A phenylalanine on a surface loop marked the binding site, together with a lysine, a valine and several asparagines. The target was a redoxin domain-containing protein from an unclassified Flavobacterium. All structures and binding outcomes described here were computed predictions, and none was measured experimentally.

Target sequence: MKTIPKFSYKNTKGGFFTNENLKRGHATIFIYFNTECEYCNEEAQMIKENITNLKDVELIFVSFENPDKIKKFAQKKQLNIYDCIHFLSDSKVTFASTFDINNLPCLLLYDKNQNLIEQVKGQMKIETLIKK

Starting minibinder, 66 residues: MISRRVVREARRFLRSLGVDVDDDEDDAAVVLMALAAGLLTERSGIDVSPRSKRMLRSFRRELRRQ

This is the structural model for those sequences.
Amino acid sequence: MKTIPKFSYKNTKGGFFTNENLKRGHATIFIYFNTECEYCNEEAQMIKENITNLKDVELIFVSFENPDKIKKFAQKKQLNIYDCIHFLSDSKVTFASTFDINNLPCLLLYDKNQNLIEQVKGQMKIETLIKK
Amino acid sequence: MISRRVVREARRFLRSLGVDVDDDEDDAAVVLMALAAGLLTERSGIDVSPRSKRMLRSFRRELRRQ
Repeated sequence: MKTIPKFSYKNTKGGFFTNENLKRGHATIFIYFNTECEYCNEEAQMIKENITNLKDVELIFVSFENPDKIKKFAQKKQLNIYDCIHFLSDSKVTFASTFDINNLPCLLLYDKNQNLIEQVKGQMKIETLIKK
Repeated sequence: MISRRVVREARRFLRSLGVDVDDDEDDAAVVLMALAAGLLTERSGIDVSPRSKRMLRSFRRELRRQ
């Protein structure tokens, strides 16, 4: 059974986001993405429509792109206004090896005890993950 | 020793993908980053040009020589 590995990525809001910043007692979804992905428009809308069902879930968007590009994406999609949603830059391109994935986009769902429940390759509706 | 040509290609490739690479970043680290980013984009079904595929092979080959 895999737990959340140790990580440290630049927070687009400043500083670094690490394992110490994860909210205990909450499920965590890591979303490894790229700002050029058209899928992200539909996902952004779906998140906004379901935000009240996500209050006990931390959403962590990670991209290897530079922090400014990621920040502009978050602002354009209006996802930067939610406290439970974080945008991080994997500037050393290490996420894939650290989290043992090999593709984009990829979602990793960890439960409130930080155990890996599910890894989804490609696009997946957040609504489906919420029901778990 | 990492080839200067390969490092220049790796930096250019990373820049095209939106990755910031510090000017003082280790040459081997730059090539590794380029290979990692390139493989991720290739496996995601994002069409990568034949030139990009050749670059990824050269990055892998260069790292194996180290």

The binder's second helix lay across target Phe64, Val93 and Leu104, while the preceding loop reached target Asn66 and Lys92. Each design made three swaps in the current lead. Throughout, the swapped residues are the binder's and the partners they touched are the target's.

The first design changed Arg5 to Glu, Ala29 to Asn and Leu32 to Arg, at helical positions with no steady target contact. It was predicted to bind more tightly and became the current lead. Arg32 hydrogen-bonded to the backbone of target Lys92 and Val93, and binder Asp22 gained a salt bridge to Lys92. These polar links probably helped, although no swap was isolated.

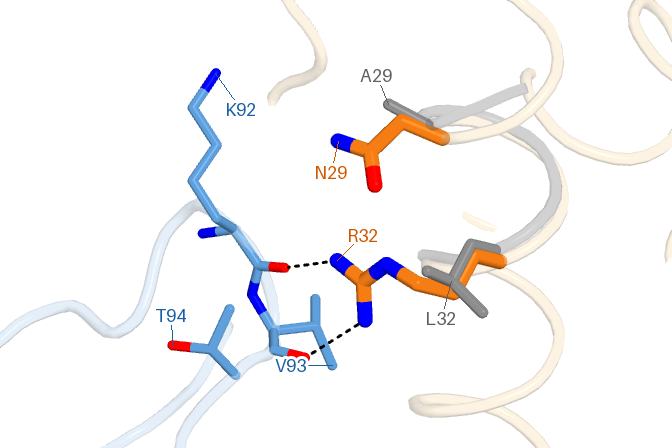
Leu32 to Arg and Ala29 to Asn, with old side chains gray, new ones orange and target Lys92, Val93 and Thr94 blue. Throughout, dashed lines are the polar contacts of just the one model drawn; some don't hold up in repeat predictions, and the text doesn't count them.

Next came Leu17 to His, Val19 to Met and Ala36 to Tyr. Val19 had rested on target Phe64, while Leu17 grazed Phe64 and Glu65, and Ala36 grazed Val93. The modelled interaction got weaker. Met19 additionally reached Ser91 and Val93, but binder Asp22 lost its salt bridge, perhaps because the added bulk displaced the loop.

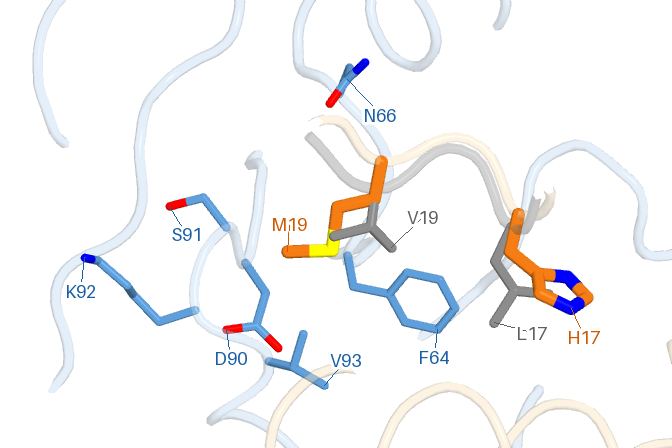
Val19 to Met and Leu17 to His beside target Phe64, Ser91 and Val93.

Glu25 to Tyr, Arg32 to Trp and Ala37 to Leu replaced, respectively, a salt bridge to target Lys92, the new backbone bonds and a contact with Phe64. Predicted binding was far weaker. The binder could not be placed reliably, possibly because two polar anchors had gone together.

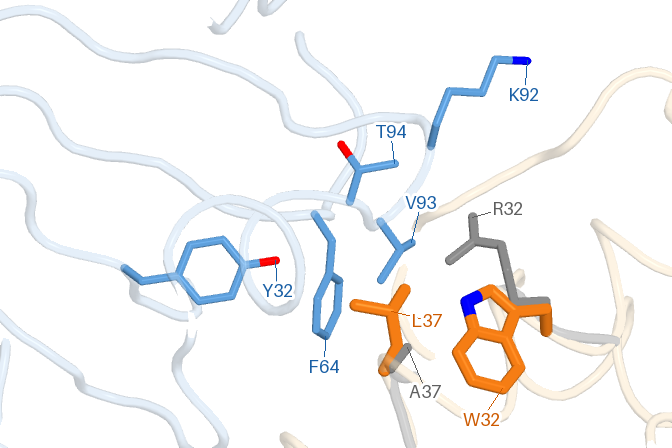
Arg32 to Trp and Ala37 to Leu, overlaid on the earlier pose near target Phe64 and Lys92.

Another design combined Arg32 to Gly and Ala37 to Leu, at those same contacts, with Met55 to Leu, outside the interface on the third helix. It was expected to reduce affinity. Leu37 touched both Phe64 and Val93, but this apparently did not repay the loss of the arginine's hydrogen bonds and binder Asp22's salt bridge.

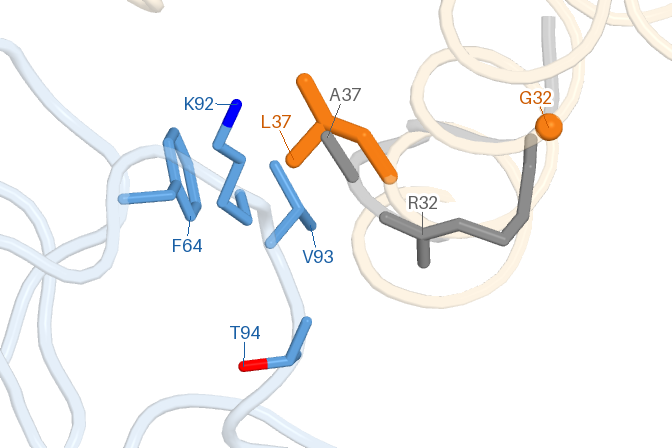
Ala37 to Leu and Arg32 to Gly with target Phe64, Lys92 and Val93.

Of Ser3 to Arg, Arg15 to Asp and Ile46 to Val, only the third altered a contact, between a binder loop and target Asn34. The set was predicted to be advantageous and was carried forward. None of the new residues touched the target steadily, so the contacts did not explain the gain.

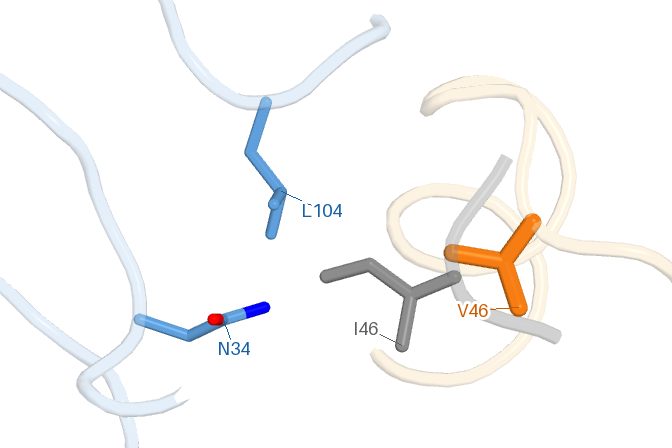
Ile46 to Val near target Asn34 and Leu104.

Leu40 to Ile came with Asp47 to Arg and Lys53 to Arg, both outside the interface. Leu40, on the second helix, had nestled among target Tyr32, Phe64, Ala96, Asn102, Asn103 and Leu104. The swaps were predicted to be tolerated, with no clear gain, and were not kept. Ile40 traded Phe64 and Ala96 for Ile101, suggesting some latitude in hydrophobic shape.

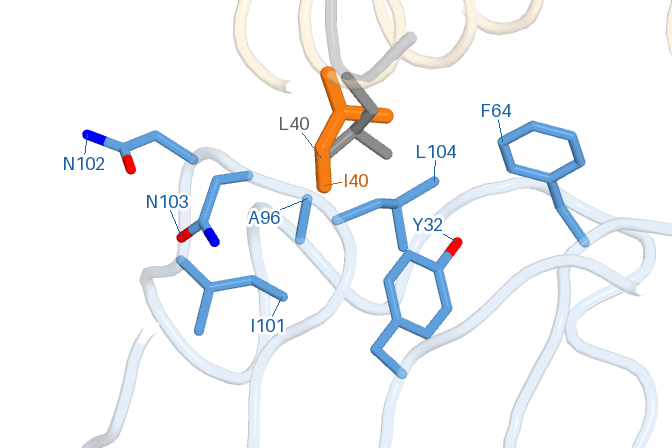
Leu40 to Ile among target Tyr32, Phe64, Ile101 and Leu104.

Aromatic rings entered through Leu17 to Tyr, Arg32 to Phe and Met33 to Trp. Leu17 had leaned on target Phe64, and the other two had engaged Lys92 and Val93. The modelled interaction became much weaker, with no dependable binding geometry. The rings may have crowded the surface, and phenylalanine could not supply arginine's hydrogen bonds.

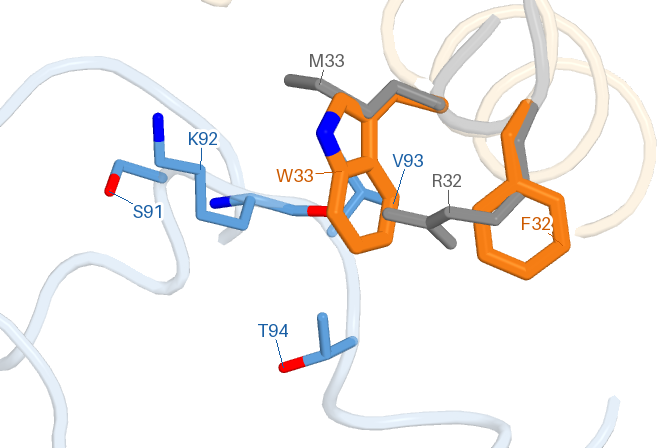
Met33 to Trp and Arg32 to Phe, superimposed on the earlier pose beside target Lys92 and Val93.

Asp22 to Glu, Ala36 to Val and Leu40 to Met altered a salt bridge to target Lys92, a light touch on Val93 and the pocket around Tyr32. Predicted affinity was essentially unchanged, and the current lead stayed. Met40 occupied the pocket and Val36 sat closer against Val93, perhaps offsetting the salt bridge that Glu22 failed to keep.

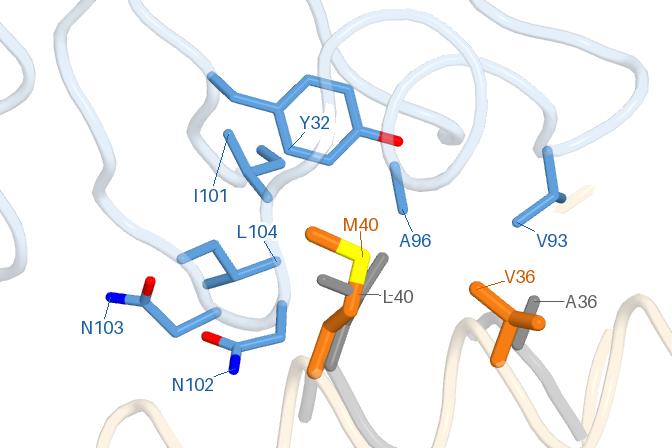
Leu40 to Met and Ala36 to Val with target Tyr32, Val93 and Leu104.

In the binder's loop, Val19 to Leu, Asp20 to Val and Glu25 to Gln changed the partners of target Phe64, Asn66 and Lys92. This design was predicted to bind far more weakly. No trustworthy arrangement emerged, though losing two negative charges, one paired with the lysine, was a plausible cause.

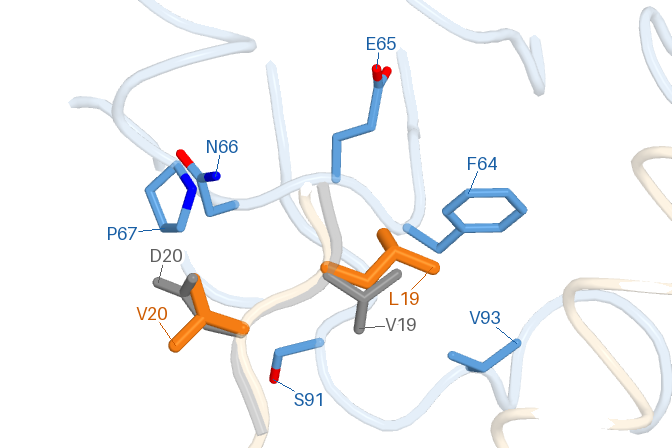
Val19 to Leu and Asp20 to Val, laid over the earlier pose near target Phe64 and Asn66.

Leu17 to Glu, Leu40 to Gln and Arg43 to Lys followed. Both leucines had touched target Phe64, and Arg43 had lain against Asn102 and Asn103. Expected affinity fell sharply. Lys43 bonded to the Asn102 backbone, but Gln40 retained only Tyr32, Phe64 and Leu104. Burying polar groups against these hydrophobic residues probably carried a cost in lost hydration.

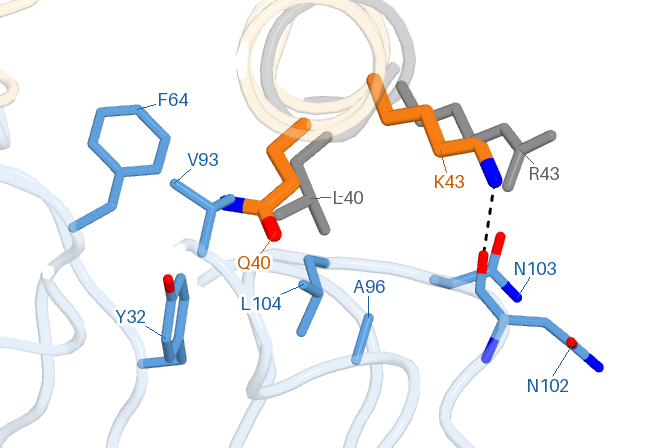
Leu40 to Gln and Arg43 to Lys among target Tyr32, Phe64 and Asn102.

Val19 to Leu, Ala36 to Leu and Leu40 to Thr reshaped the side chains facing target Phe64, Val93 and the pocket. They were predicted to be severely damaging, and the binder's position became uncertain. Threonine may have been too small and polar, although either added leucine could have contributed.

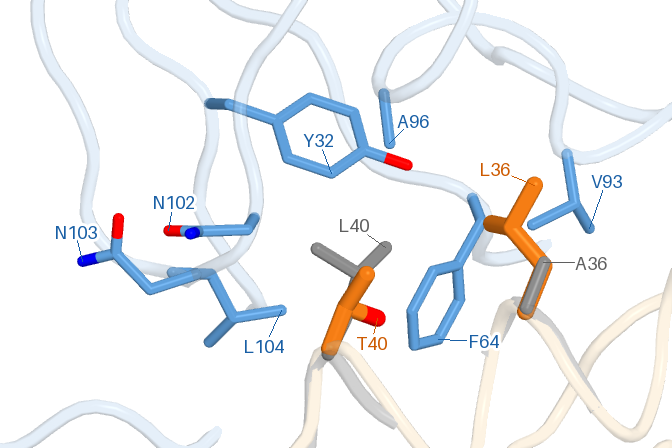
Leu40 to Thr and Ala36 to Leu, overlaid on the earlier pose with target Tyr32, Phe64 and Val93.

Arg32 to Leu and Met33 to Glu changed two partners of target Lys92 and Val93, alongside Leu40 to Ile in the pocket. Modelled binding weakened greatly, leaving no reliable complex. Since Ile40 had been tolerated before, suspicion fell on the lost hydrogen bonds and the charge introduced beside Val93.

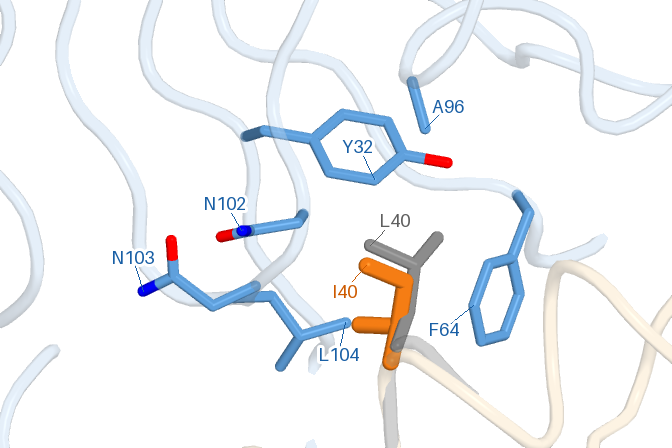
Leu40 to Ile, placed on the earlier pose among target Tyr32, Phe64 and Leu104.

Along the second helix, Arg32 to Lys, Leu40 to His and Ser44 to Gln altered the backbone bonds, the pocket and a contact with target Leu104. A large loss of affinity was predicted. Without a well-defined placement, a poor fit of polar histidine or the longer glutamine remained conjecture.

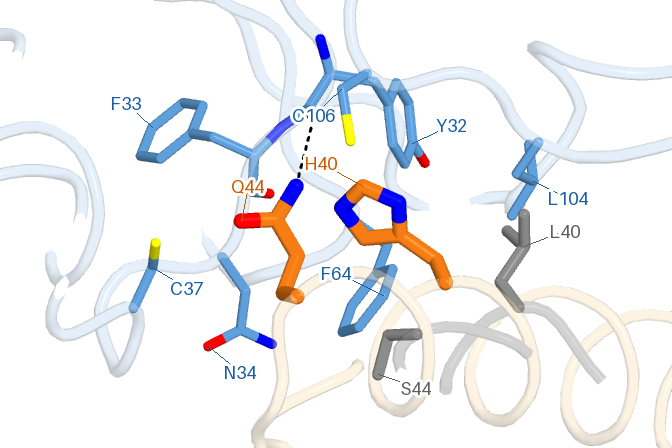
Leu40 to His and Ser44 to Gln near target Tyr32, Asn34 and Leu104.

Asp22 to Glu and Arg32 to Glu revisited two links to target Lys92, together with Leu40 to Ile in the pocket. The design was predicted to bind more weakly. Glu22 only brushed target Lys10, and Glu32 found no steady partner. Charge reversal at binder position 32 was the likeliest cause, as the other swaps had each appeared in tolerated designs.

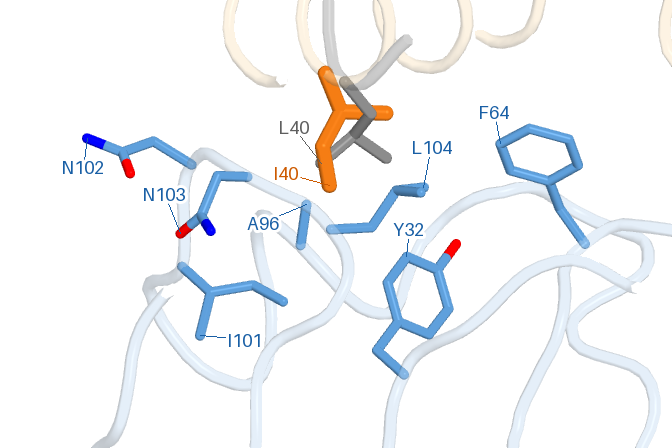
Leu40 to Ile with target Tyr32, Ile101 and Leu104.

Leu17 to Ile, Thr41 to Leu and Asp47 to Arg involved one residue resting on target Phe64, one skimming it and one without contact. The combination was expected to enhance affinity and became the current lead. Leu41 now pressed against Phe64, while Ile17 lightly touched Phe64, Glu65 and Lys69. Better hydrophobic cover of the ring was a reasonable explanation, though Leu41 was never tested alone.

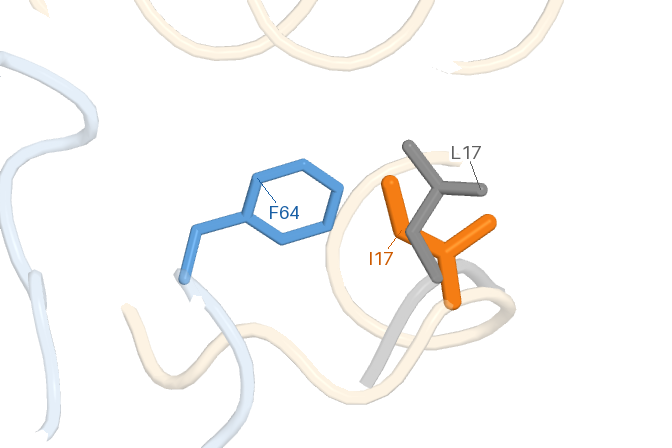
Leu17 to Ile beside target Phe64.

Asp20 to Glu, Asp22 to Asn and Glu25 to Asp adjusted the loop's contact with target Asn66 and its salt bridges to Lys92. The modelled interaction weakened. Asp25 kept its bridge and Glu20 paired with target Lys10, but neutral Asn22 merely grazed Lys92, suggesting that the placement of charge mattered.

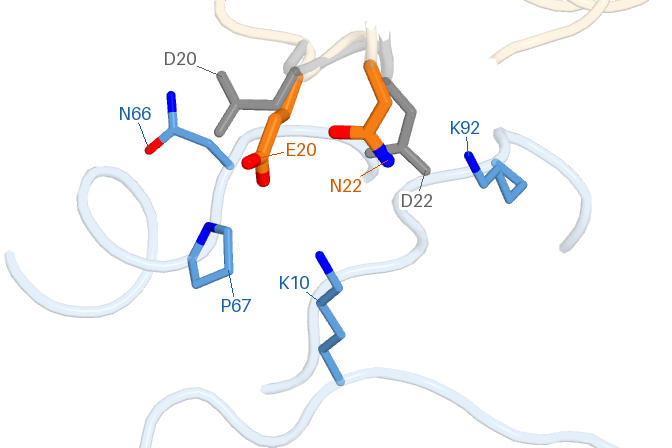
Asp20 to Glu and Asp22 to Asn with target Lys10, Asn66 and Lys92.

Val19 to Thr, Arg32 to Met and Ser44 to Pro replaced contacts with target Phe64, the backbone of Lys92 and Val93, and Leu104. Predicted binding dropped steeply. The binder shifted, with Thr19 bonding to the Phe64 backbone and neither Met32 nor Pro44 holding a contact. Proline may also have distorted the second helix.

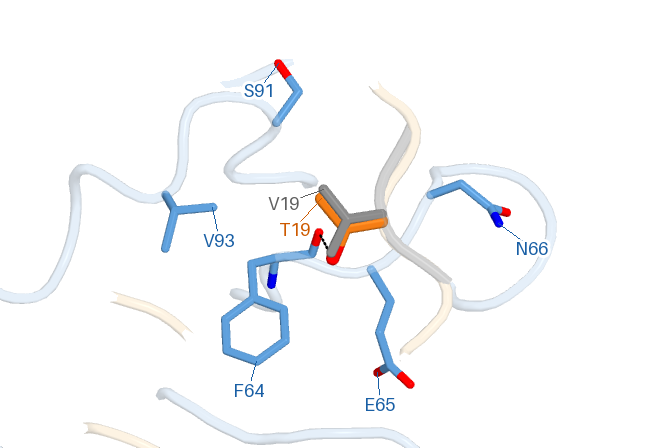
Val19 to Thr near target Phe64, Glu65 and Asn66.

Ile17 to Gln, Met33 to Tyr and Arg43 to Gln changed a residue skimming target Phe64, one resting on Lys92 and Val93, and one bonded to the Asn102 backbone. The result was predicted to be strongly damaging. Gln17 left Phe64, Gln43 moved to Asn103 and Tyr33 kept only Lys92. That lysine lost its salt bridges and its bond to binder Arg32, possibly because the ring intruded.

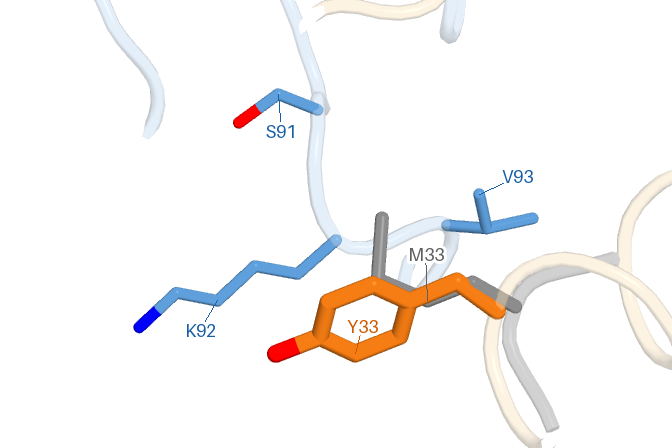
Met33 to Tyr beside target Ser91, Lys92 and Val93.

The best design overall was therefore the one that introduced Ile17, Leu41 and Arg47, having inherited Glu5, Asn29 and Arg32, and then Arg3, Asp15 and Val46. It was predicted to bind far more tightly than the starting binder, through a confidently modelled interface.

Final sequence: MIRREVVREARRFLDSIGVDVDDDEDDANVVRMALAAGLLLERSGVRVSPRSKRMLRSFRRELRRQ

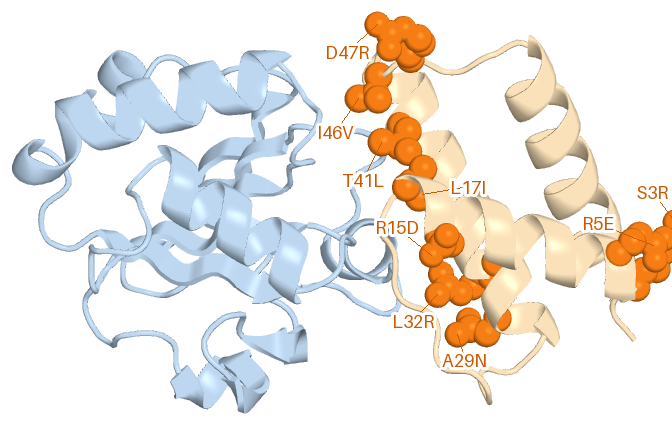
The final complex, with the target pale blue, the binder pale orange and side chains that differ from the start as orange spheres.

Taken together, the predictions favored a hydrophobic centre with polar anchors around it, although grouped swaps left each position's role an inference. Binder position 40 suited leucine, with isoleucine or methionine tolerated, in the pocket by target Tyr32 and Leu104. Binder Val19, Ala37 and Leu41 gave target Phe64 an aliphatic cover, with flexible Met33 against target Val93 and small Ser44 against target Leu104. Target Lys92 was best served by binder Asp22 and Glu25 at its charged tip and Arg32 at its backbone, while binder Gly18 and Arg43 hydrogen-bonded to target Asn66 and Asn102. The predictions disfavored designs that replaced binder Arg32, Val19 or Arg43, stripped negative charge from the loop, made position 40 polar, put an aromatic or acidic residue at 33, or placed glutamine or proline at 44.